# Side-chain replacements in a minibinder against a DUF4375 protein

A phenylalanine stands out on the helical binding site of the target, a DUF4375 domain-containing protein from Eubacteriales, with methionines, tyrosines and charged side chains around it.

Target sequence: MTYNAINELIASAESSGHENFWNYDGEIFMLFYDKFQYTPYADIPDTAFMYMEINNWQGMSVRCGVWQYYESGSFQKGKFERVISFLKTNGEKEMADIYACGIHDYANEKYQQNFDYPEEWFDETERVDKWISDYEKYIFKWMYDLIIAHKSDVLALGEA

Starting binder, 63 residues: MKMTPDEIYERVKDLAREAAQNGDEDAFEEAVEFFEENEAELPNRQIQALDTILAKAEFALSQ

In silico complex, binder last:
């Protein structure tokens, strides 16, 4: 995807405002994912990394329950810590705290035959699912604000 | 010929985009069916992305 296409999409999203961001967030996600899908997580710039991770967190909550996001992500060393650090550094303590509640040792070898995870892990991820549902508009505004605050850096990614 | 993981990803993505843009519930059902039939062929990153893309298409259809 060209930087001109990204520029037009982001300009349209900005002019529409955060309450209409749901019209654009899927296309922006697909653009970033298509650009970075082969890039090691550590090499993805913070804005694209955070946008994709929070979108995955919300999207998997809606489709299959957020526990699967944490199960899958437990195999990626340092990923959850990077998300939490970014959120706290940027004044999102409440989101960072709820996000942290779902982190467990899903990748532990003892679970890999029968997937017999502790029952309390699901109690915690159900709480995360509820927060994601209750704070849907907040999350869309956060995604909007992230893209607009880093618009220049995002646009520069389209040239590569 | 057997589709590659990237070809599977692109087809699910294209169907989901069409569903969201056109309000086409049949395209959405086709996207989900094709994804579930081929999920075992996909790396986890593509599965995560497609779950996210399908969630967004479903949200758009509900609006």
């Amino acid at each position: 995807m060209t930087y001109n296409a990204i520029n037009e999409l982001i300009a349209s999203a900005e002019s529409s405002g955060h309450e209409n961001f749901w019209n654009y967030d899927g296309e922006i996600f697909m653009l970033f994912y298509d650009k970075f899908q082969y890039t090691p997580y550590a090499d993805i710039p913070d804005t694209a990394f955070m946008y994709m991770e929070i979108n995955n967190w919300q999207g998997m909550s809606v489709r299959c329950g957020v526990w699967q996001y944490y199960e899958s992500g437990s195999f990626q060393k340092g990923k959850f810590e990077r998300v939490i650090s970014f959120l706290k550094t940027n004044g999102e303590k409440e989101m960072a705290d709820i996000y942290a509640c779902g982190i467990h040792d899903y990748a532990n070898e003892k679970y890999q035959q029968n997937f017999d995870y502790p029952e309390e892990w699901f109690d915690e991820t159900e709480r995360v699912d509820k927060w994601i549902s209750d704070y849907e508009k907040y999350i869309f505004k956060w995604m909007y604000d992230l893209i607009i605050a880093h618009k220049s850096d995002v646009l520069a990614l389209g040239e590569a | 010929m057997k589709m590659t993981p990237d070809e599977i990803y692109e087809r699910v993505k294209d169907l989901a985009r069409e569903a969201a843009q056109n309000g086409d519930e049949d395209a959405f059902e086709e996207a989900v069916e094709f994804f579930e039939e081929n999920e075992a062929e996909l790396p986890n990153r593509q599965i995560q992305a497609l779950d996210t893309i399908l969630a967004k298409a479903e949200f758009a259809l509900s609006q």

The binder's third helix lay across that phenylalanine, target F29, and ran from target Y41 and S72 at one end to target W22 at the other. Its first helix met target E27, M30, Y33, D34 and Y38. All structures and effects described here were computed, and none was measured. Each step made one or more replacements in the incumbent, the best design up to that point.

## L54G

The predicted effect of L54G was unfavorable for binding, and the replacement was dropped. Binder L54, in the third helix, had rested against target R63, which glycine hardly reached. The arginine also exchanged its salt bridge with binder D51 for one with binder E58, while the contacts of binder Y9 with target D34 and binder T52 with target N56 loosened. Leucine may help hold the arginine in place, and glycine may also have destabilized the helix.

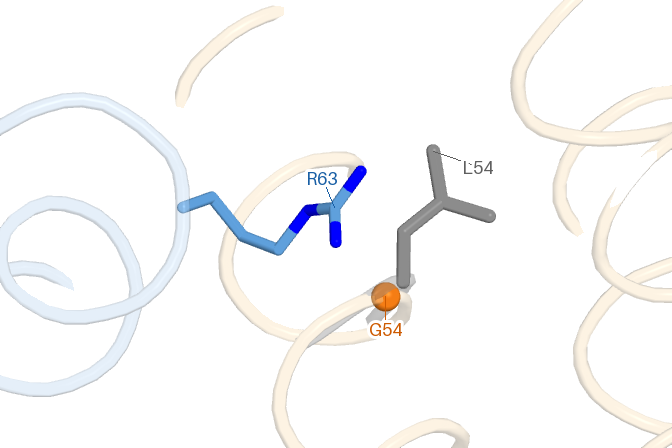
Binder L54G beside target R63, with the old side chain in gray, the new one in orange and the target's residues in blue. Here and below, any dashes link polar atoms that lie close in one sampled model; the discussion ignores those that don't recur across predictions.

## Q48W

Carrying Q48W, the binder was predicted to be far weaker than the incumbent, so glutamine stayed. Binder Q48, early in the third helix, lay against target M60 and hydrogen-bonded to target S72. Tryptophan preserved both interactions and also reached target Q76, so the contacts alone do not explain the large loss. Its rigid rings may fit poorly in a space suited to a slender polar side chain.

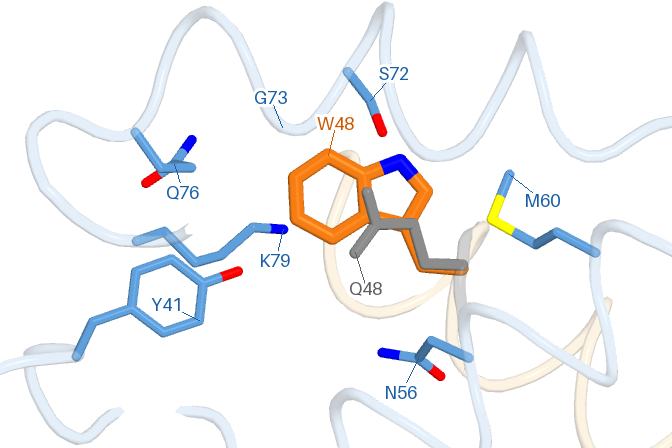
Binder Q48W with target M60, S72, Q76 and their neighbors.

## I53H

The I53H variant was expected to bind the target far less avidly than the incumbent and was set aside. In the middle of the third helix, isoleucine and histidine both touched target F29 and M30. Elsewhere, binder Q21 gained a hydrogen bond to target E27, binder Y9 lost its bond to target D34, and binder T52 eased off target N56. A flat, polar ring is probably a poor substitute for a branched hydrocarbon on this nonpolar patch.

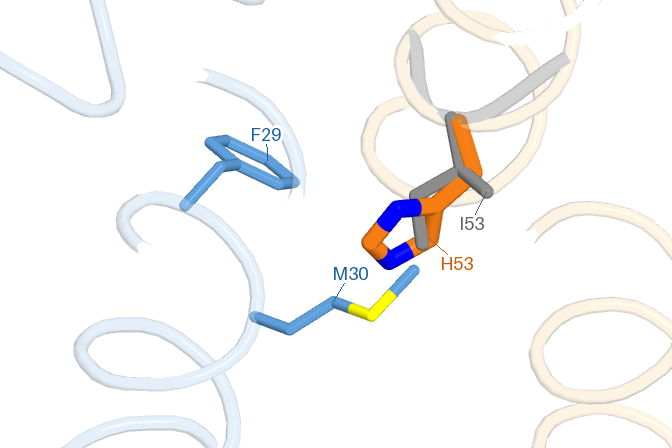
Binder I53H with target F29 and M30.

## A49H

As for A49H, the binder ended up with far worse predicted binding, and alanine was retained. Binder A49, a helical turn before I53, set its methyl group against target F29 and Y33. Histidine met the same aromatic rings, while binder K56 came into contact with target F29 and binder Y9 lost its hydrogen bond to target D34. The likely explanation is that a small residue lets the third helix sit close to the target, and a larger one disturbs that seating.

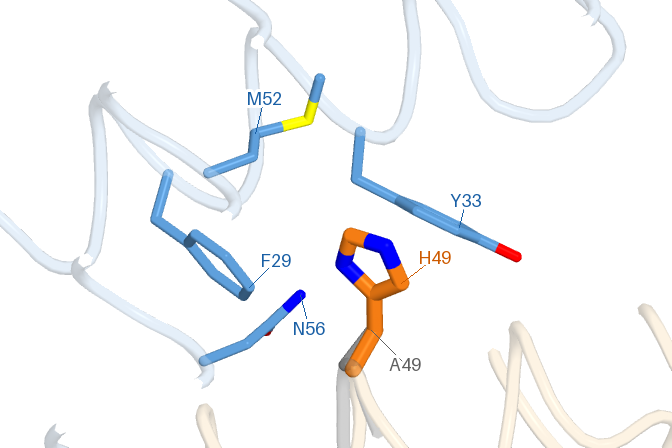
Binder A49H with target F29, Y33, M52 and N56.

## R17H

Following R17H, the modelled complex showed impaired binding, and the incumbent stood. From the first helix, binder R17 had run alongside target E27 and M30 and formed a salt bridge with the glutamate. Histidine kept only the methionine contact. Being shorter and mostly uncharged at neutral pH, it presumably could not serve as a partner for the acidic side chains on this target helix.

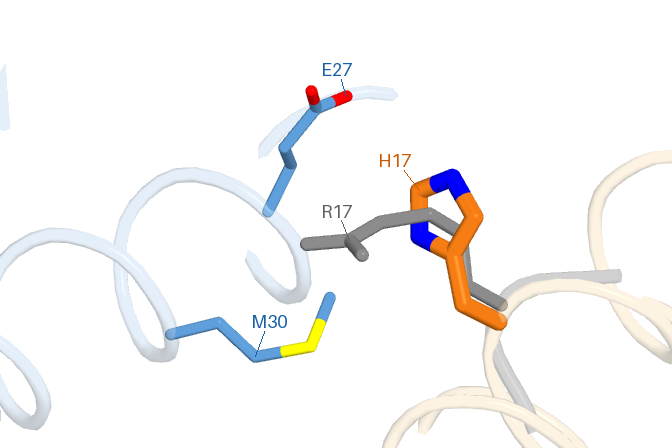
Binder R17H with target E27 and M30.

## A49R

The computed effect of A49R was strongly unfavorable for binding, and it was discarded. The variant could not be placed reliably on the target, so there were no new contacts to compare with those of alanine at target F29 and Y33. Taken with the histidine result, this suggests that binder position 49 has little room for a bulky side chain, although both replacements also added polarity.

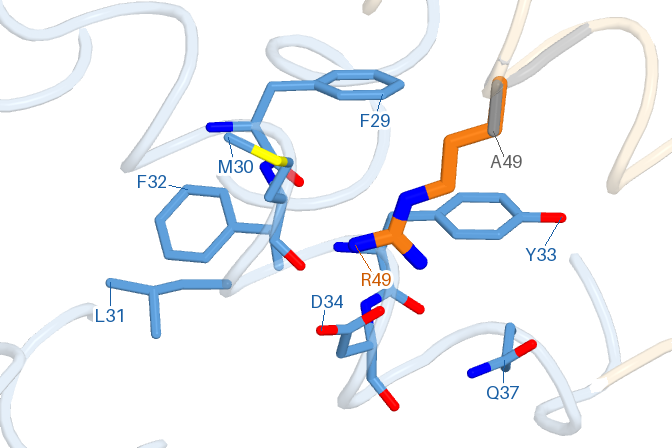
The A49R variant laid onto the incumbent's pose, with target F29, Y33 and nearby residues.

## D51N

With D51N, the design was predicted to be a stronger binder than the incumbent, and it took over that role. Binder D51, in the third helix, had formed a salt bridge with target R63. Asparagine hydrogen-bonded to that arginine instead and nestled against both it and target M60, while binder T52 fitted less closely against target N56. A neutral amide is cheaper to shield from water than a carboxylate, which may have outweighed the lost charge pair beside a methionine.

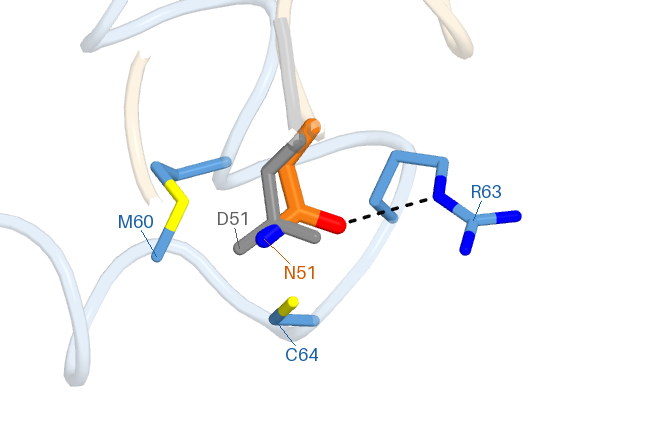
Binder D51N with target M60, R63 and C64.

## Y9H/F28L

The Y9H/F28L variant was expected to bind about as well as the incumbent, and neither replacement was kept. In the first helix, binder Y9 had leaned on target Y33 and hydrogen-bonded to target D34. Histidine stayed against target Y33 and bonded to it instead. In the second helix, binder F28 had only grazed target R63, and leucine made no lasting contact.

The charges also rearranged. Binder R17 left target E27 for a salt bridge with target D34, binder E10 no longer sat near that like-charged aspartate, and binder E58 paired with target R63. Gains and losses may have cancelled, but the effects of the two replacements cannot be separated.

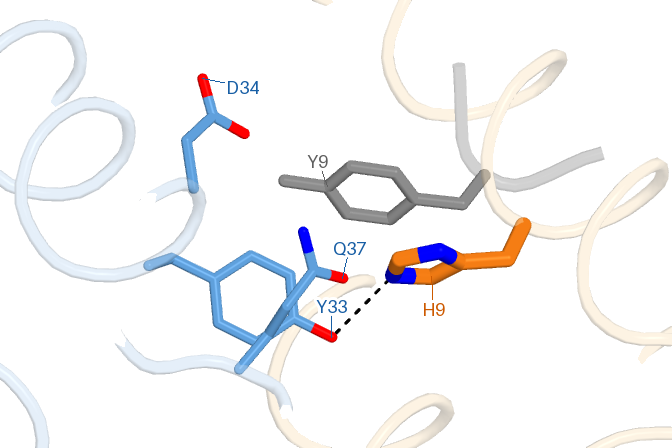
Binder Y9H with target Y33, D34 and Q37.

## L54F

With L54F, predicted binding ended up worse, so leucine remained. Phenylalanine still lay against target R63, but the arginine lost its hydrogen bond to binder N51 and gained a salt bridge with binder E58. Binder R17 also drew less close to target E27. Since both glycine and phenylalanine changed the partners of target R63, leucine seems to offer a size and shape that support it in a useful position.

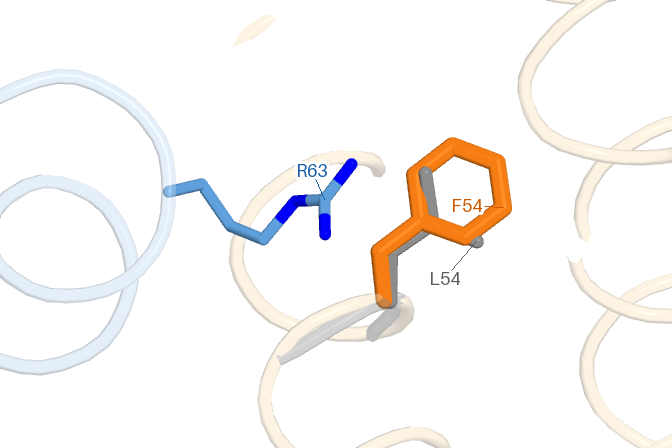
Binder L54F beside target R63.

## D6G

After D6G, the complex showed essentially unchanged binding in the prediction, and the replacement was not adopted. Binder D6, near the start of the first helix, had hydrogen-bonded to target Y38, whereas glycine had no persistent contact. That bond probably contributed little, as is common at the rim of an interface, where water can satisfy both partners.

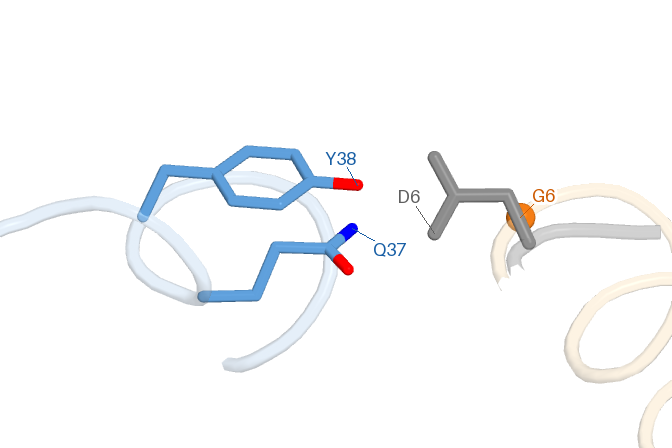
Binder D6G with target Q37 and Y38.

## F59Y

The predicted effect of F59Y was neutral for binding, leaving the incumbent in place. Late in the third helix, binder F59 sat among target W22, E136 and F140. Tyrosine kept those neighbors and added a hydrogen bond to target E136. The shared aromatic ring appears to do the work, with the new bond perhaps only repaying the cost of taking the hydroxyl out of water.

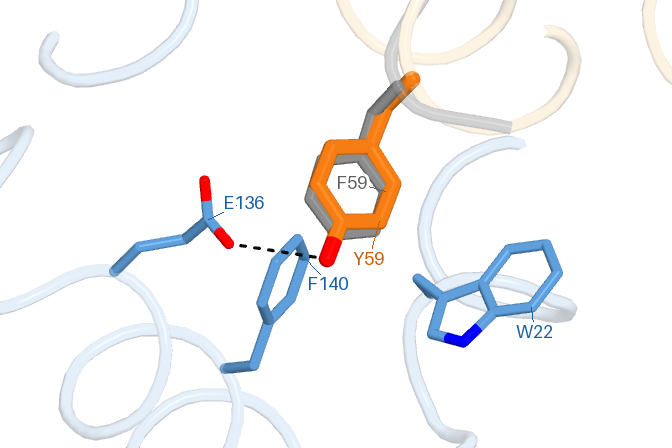
Binder F59Y with target W22, E136 and F140.

## A20M/N44D

Carrying A20M/N44D, the binder was computed to be stronger than the incumbent, and both replacements went forward alongside D51N. In the first helix, binder A20 had made no regular contact, but methionine reached target M30. At the start of the third helix, binder N44 had only brushed target S72, whereas aspartate settled against it and formed a hydrogen bond. Binder R17 lay less snugly against target E27 but kept its salt bridge. The added nonpolar contact, the new hydrogen bond or both could account for the gain, since neither replacement was tried alone.

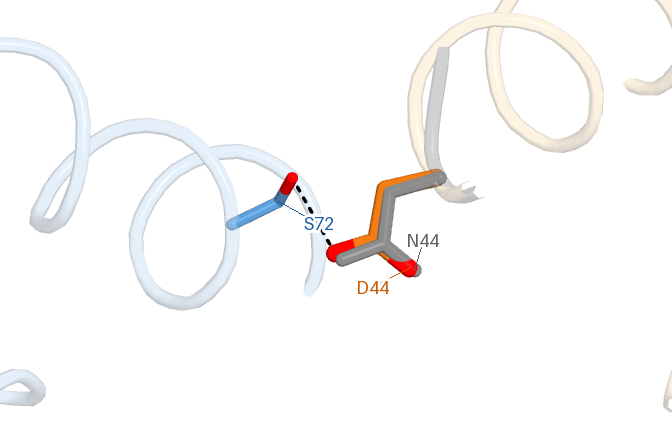
Binder N44D beside target S72.

## A60I

The A60I variant was predicted to bind about as avidly as the incumbent and was not retained. Near the end of the third helix, alanine and isoleucine both touched target W22, and the larger side chain found no further partner. This position seems to have room to spare, with little to gain from filling it.

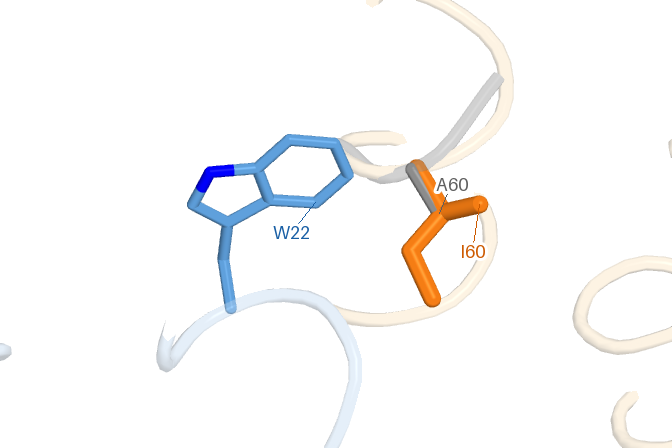
Binder A60I beside target W22.

## R45Y

As for R45Y, modelled binding came out worse, and arginine stayed. Binder R45, early in the third helix, had hydrogen-bonded to the backbone of target F36, Q37 and T39 while lying against target Y41. Tyrosine gave up these interactions for contact with target Y33, and binder Q48 lost its hydrogen bond to target S72. Arginine probably suits this spot because it can donate several hydrogen bonds to carbonyls left exposed where a target helix turns into a loop.

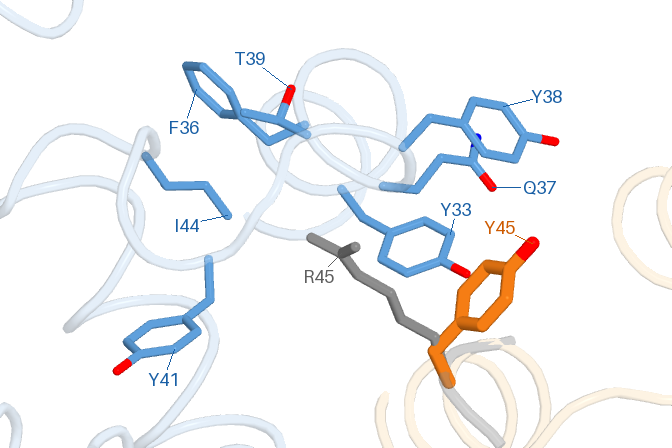
Binder R45Y with target Y33, F36, Q37, T39, Y41 and their neighbors.

## I53W

Following I53W, the complex showed severely impaired binding in the prediction, and the variant was dropped. Isoleucine had covered target F29 and M30. Tryptophan kept the methionine but left the phenylalanine for target G26 and E27. Binder R17 and M20 both lost contact with target M30, binder Y9 gained it, and binder R45 picked up target Y33. The bulky ring seems to have disturbed the first helix as well as its own surroundings. As with histidine, an aromatic ring apparently could not reproduce the fit of isoleucine.

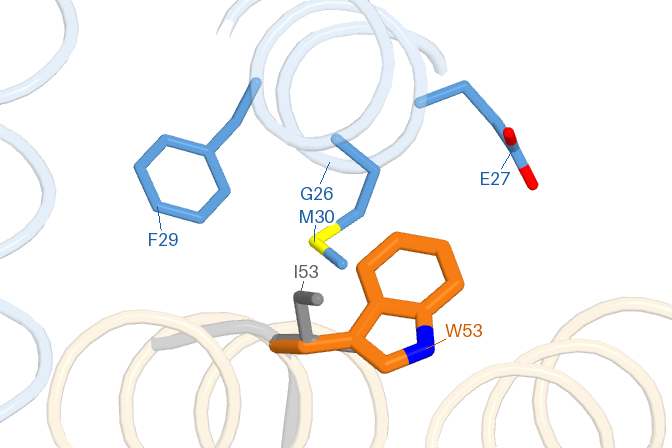
Binder I53W with target G26, E27, F29 and M30.

## K56R

The expected effect of K56R was neutral for binding, so lysine was kept. Binder K56, in the third helix, lay over target D25 and G26, with a salt bridge to the aspartate and a hydrogen bond to target N55. Arginine preserved both polar interactions, added a hydrogen bond to target Q58 and touched target F140. A long, positively charged side chain may be all this position requires.

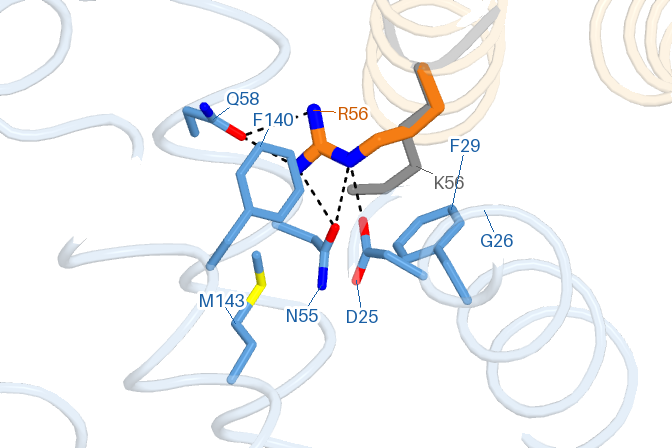
Binder K56R with target D25, G26, N55, Q58, F140 and nearby residues.

## F59Y on the A20M/N44D/D51N background

Carrying F59Y on this newer background, the binder was again predicted to be no different in strength from the incumbent, and phenylalanine stayed. Tyrosine met target W22, E136 and F140 as phenylalanine did, this time without the hydrogen bond to the glutamate. A similar outcome with and without that bond supports the inference that the hydroxyl matters little.

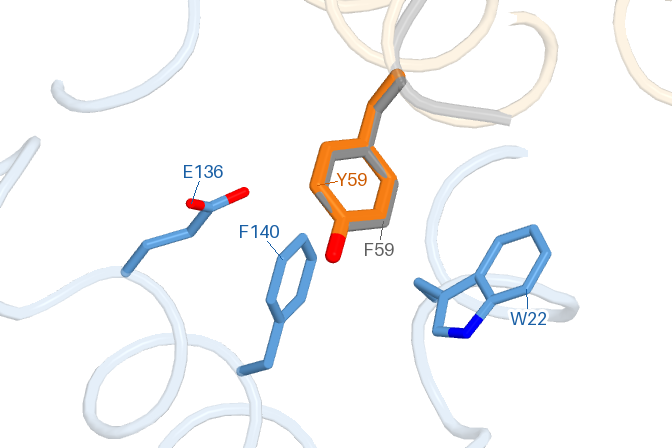
Binder F59Y among target W22, E136 and F140.

## The A20M/N44D/D51N design and what the target favors

The best design overall carried A20M/N44D/D51N. It was predicted to bind far better than the starting design, and its interface was modelled with confidence.

Final sequence: MKMTPDEIYERVKDLAREAMQNGDEDAFEEAVEFFEENEAELPDRQIQALNTILAKAEFALSQ

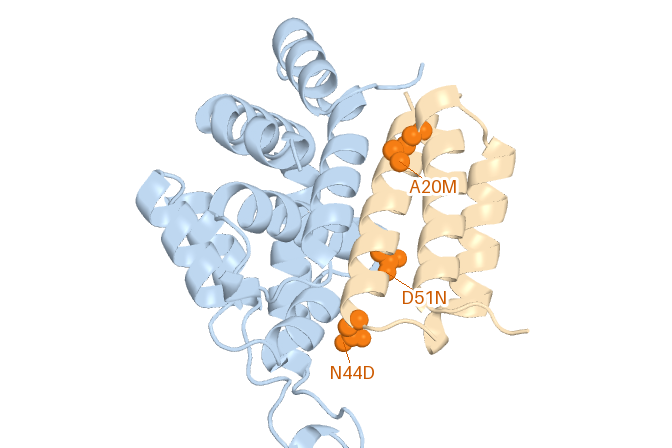
The whole final complex, with the target in pale blue, the binder in pale orange and the A20M/N44D/D51N side chains as orange spheres.

The predictions favor a helix seated closely over target F29, M30 and Y33, with a small residue such as alanine at binder position 49 and a branched aliphatic one such as isoleucine at 53. Around target M60 and R63, they favor glutamine at binder position 48, neutral asparagine over aspartate at 51, and leucine at 54. Arginine is preferred at binder position 45, facing the target backbone, and at 17, facing acidic side chains. Binder M20 and D44 are favored as a pair.

There is more freedom elsewhere in the binder: lysine or arginine served at 56, phenylalanine or tyrosine at 59, and alanine or isoleucine at 60, while the side chain at 6 was dispensable. The changes most worth avoiding are bulky polar residues at binder position 49, aromatic rings at 53 and tryptophan at 48, all of which brought large losses in predicted binding.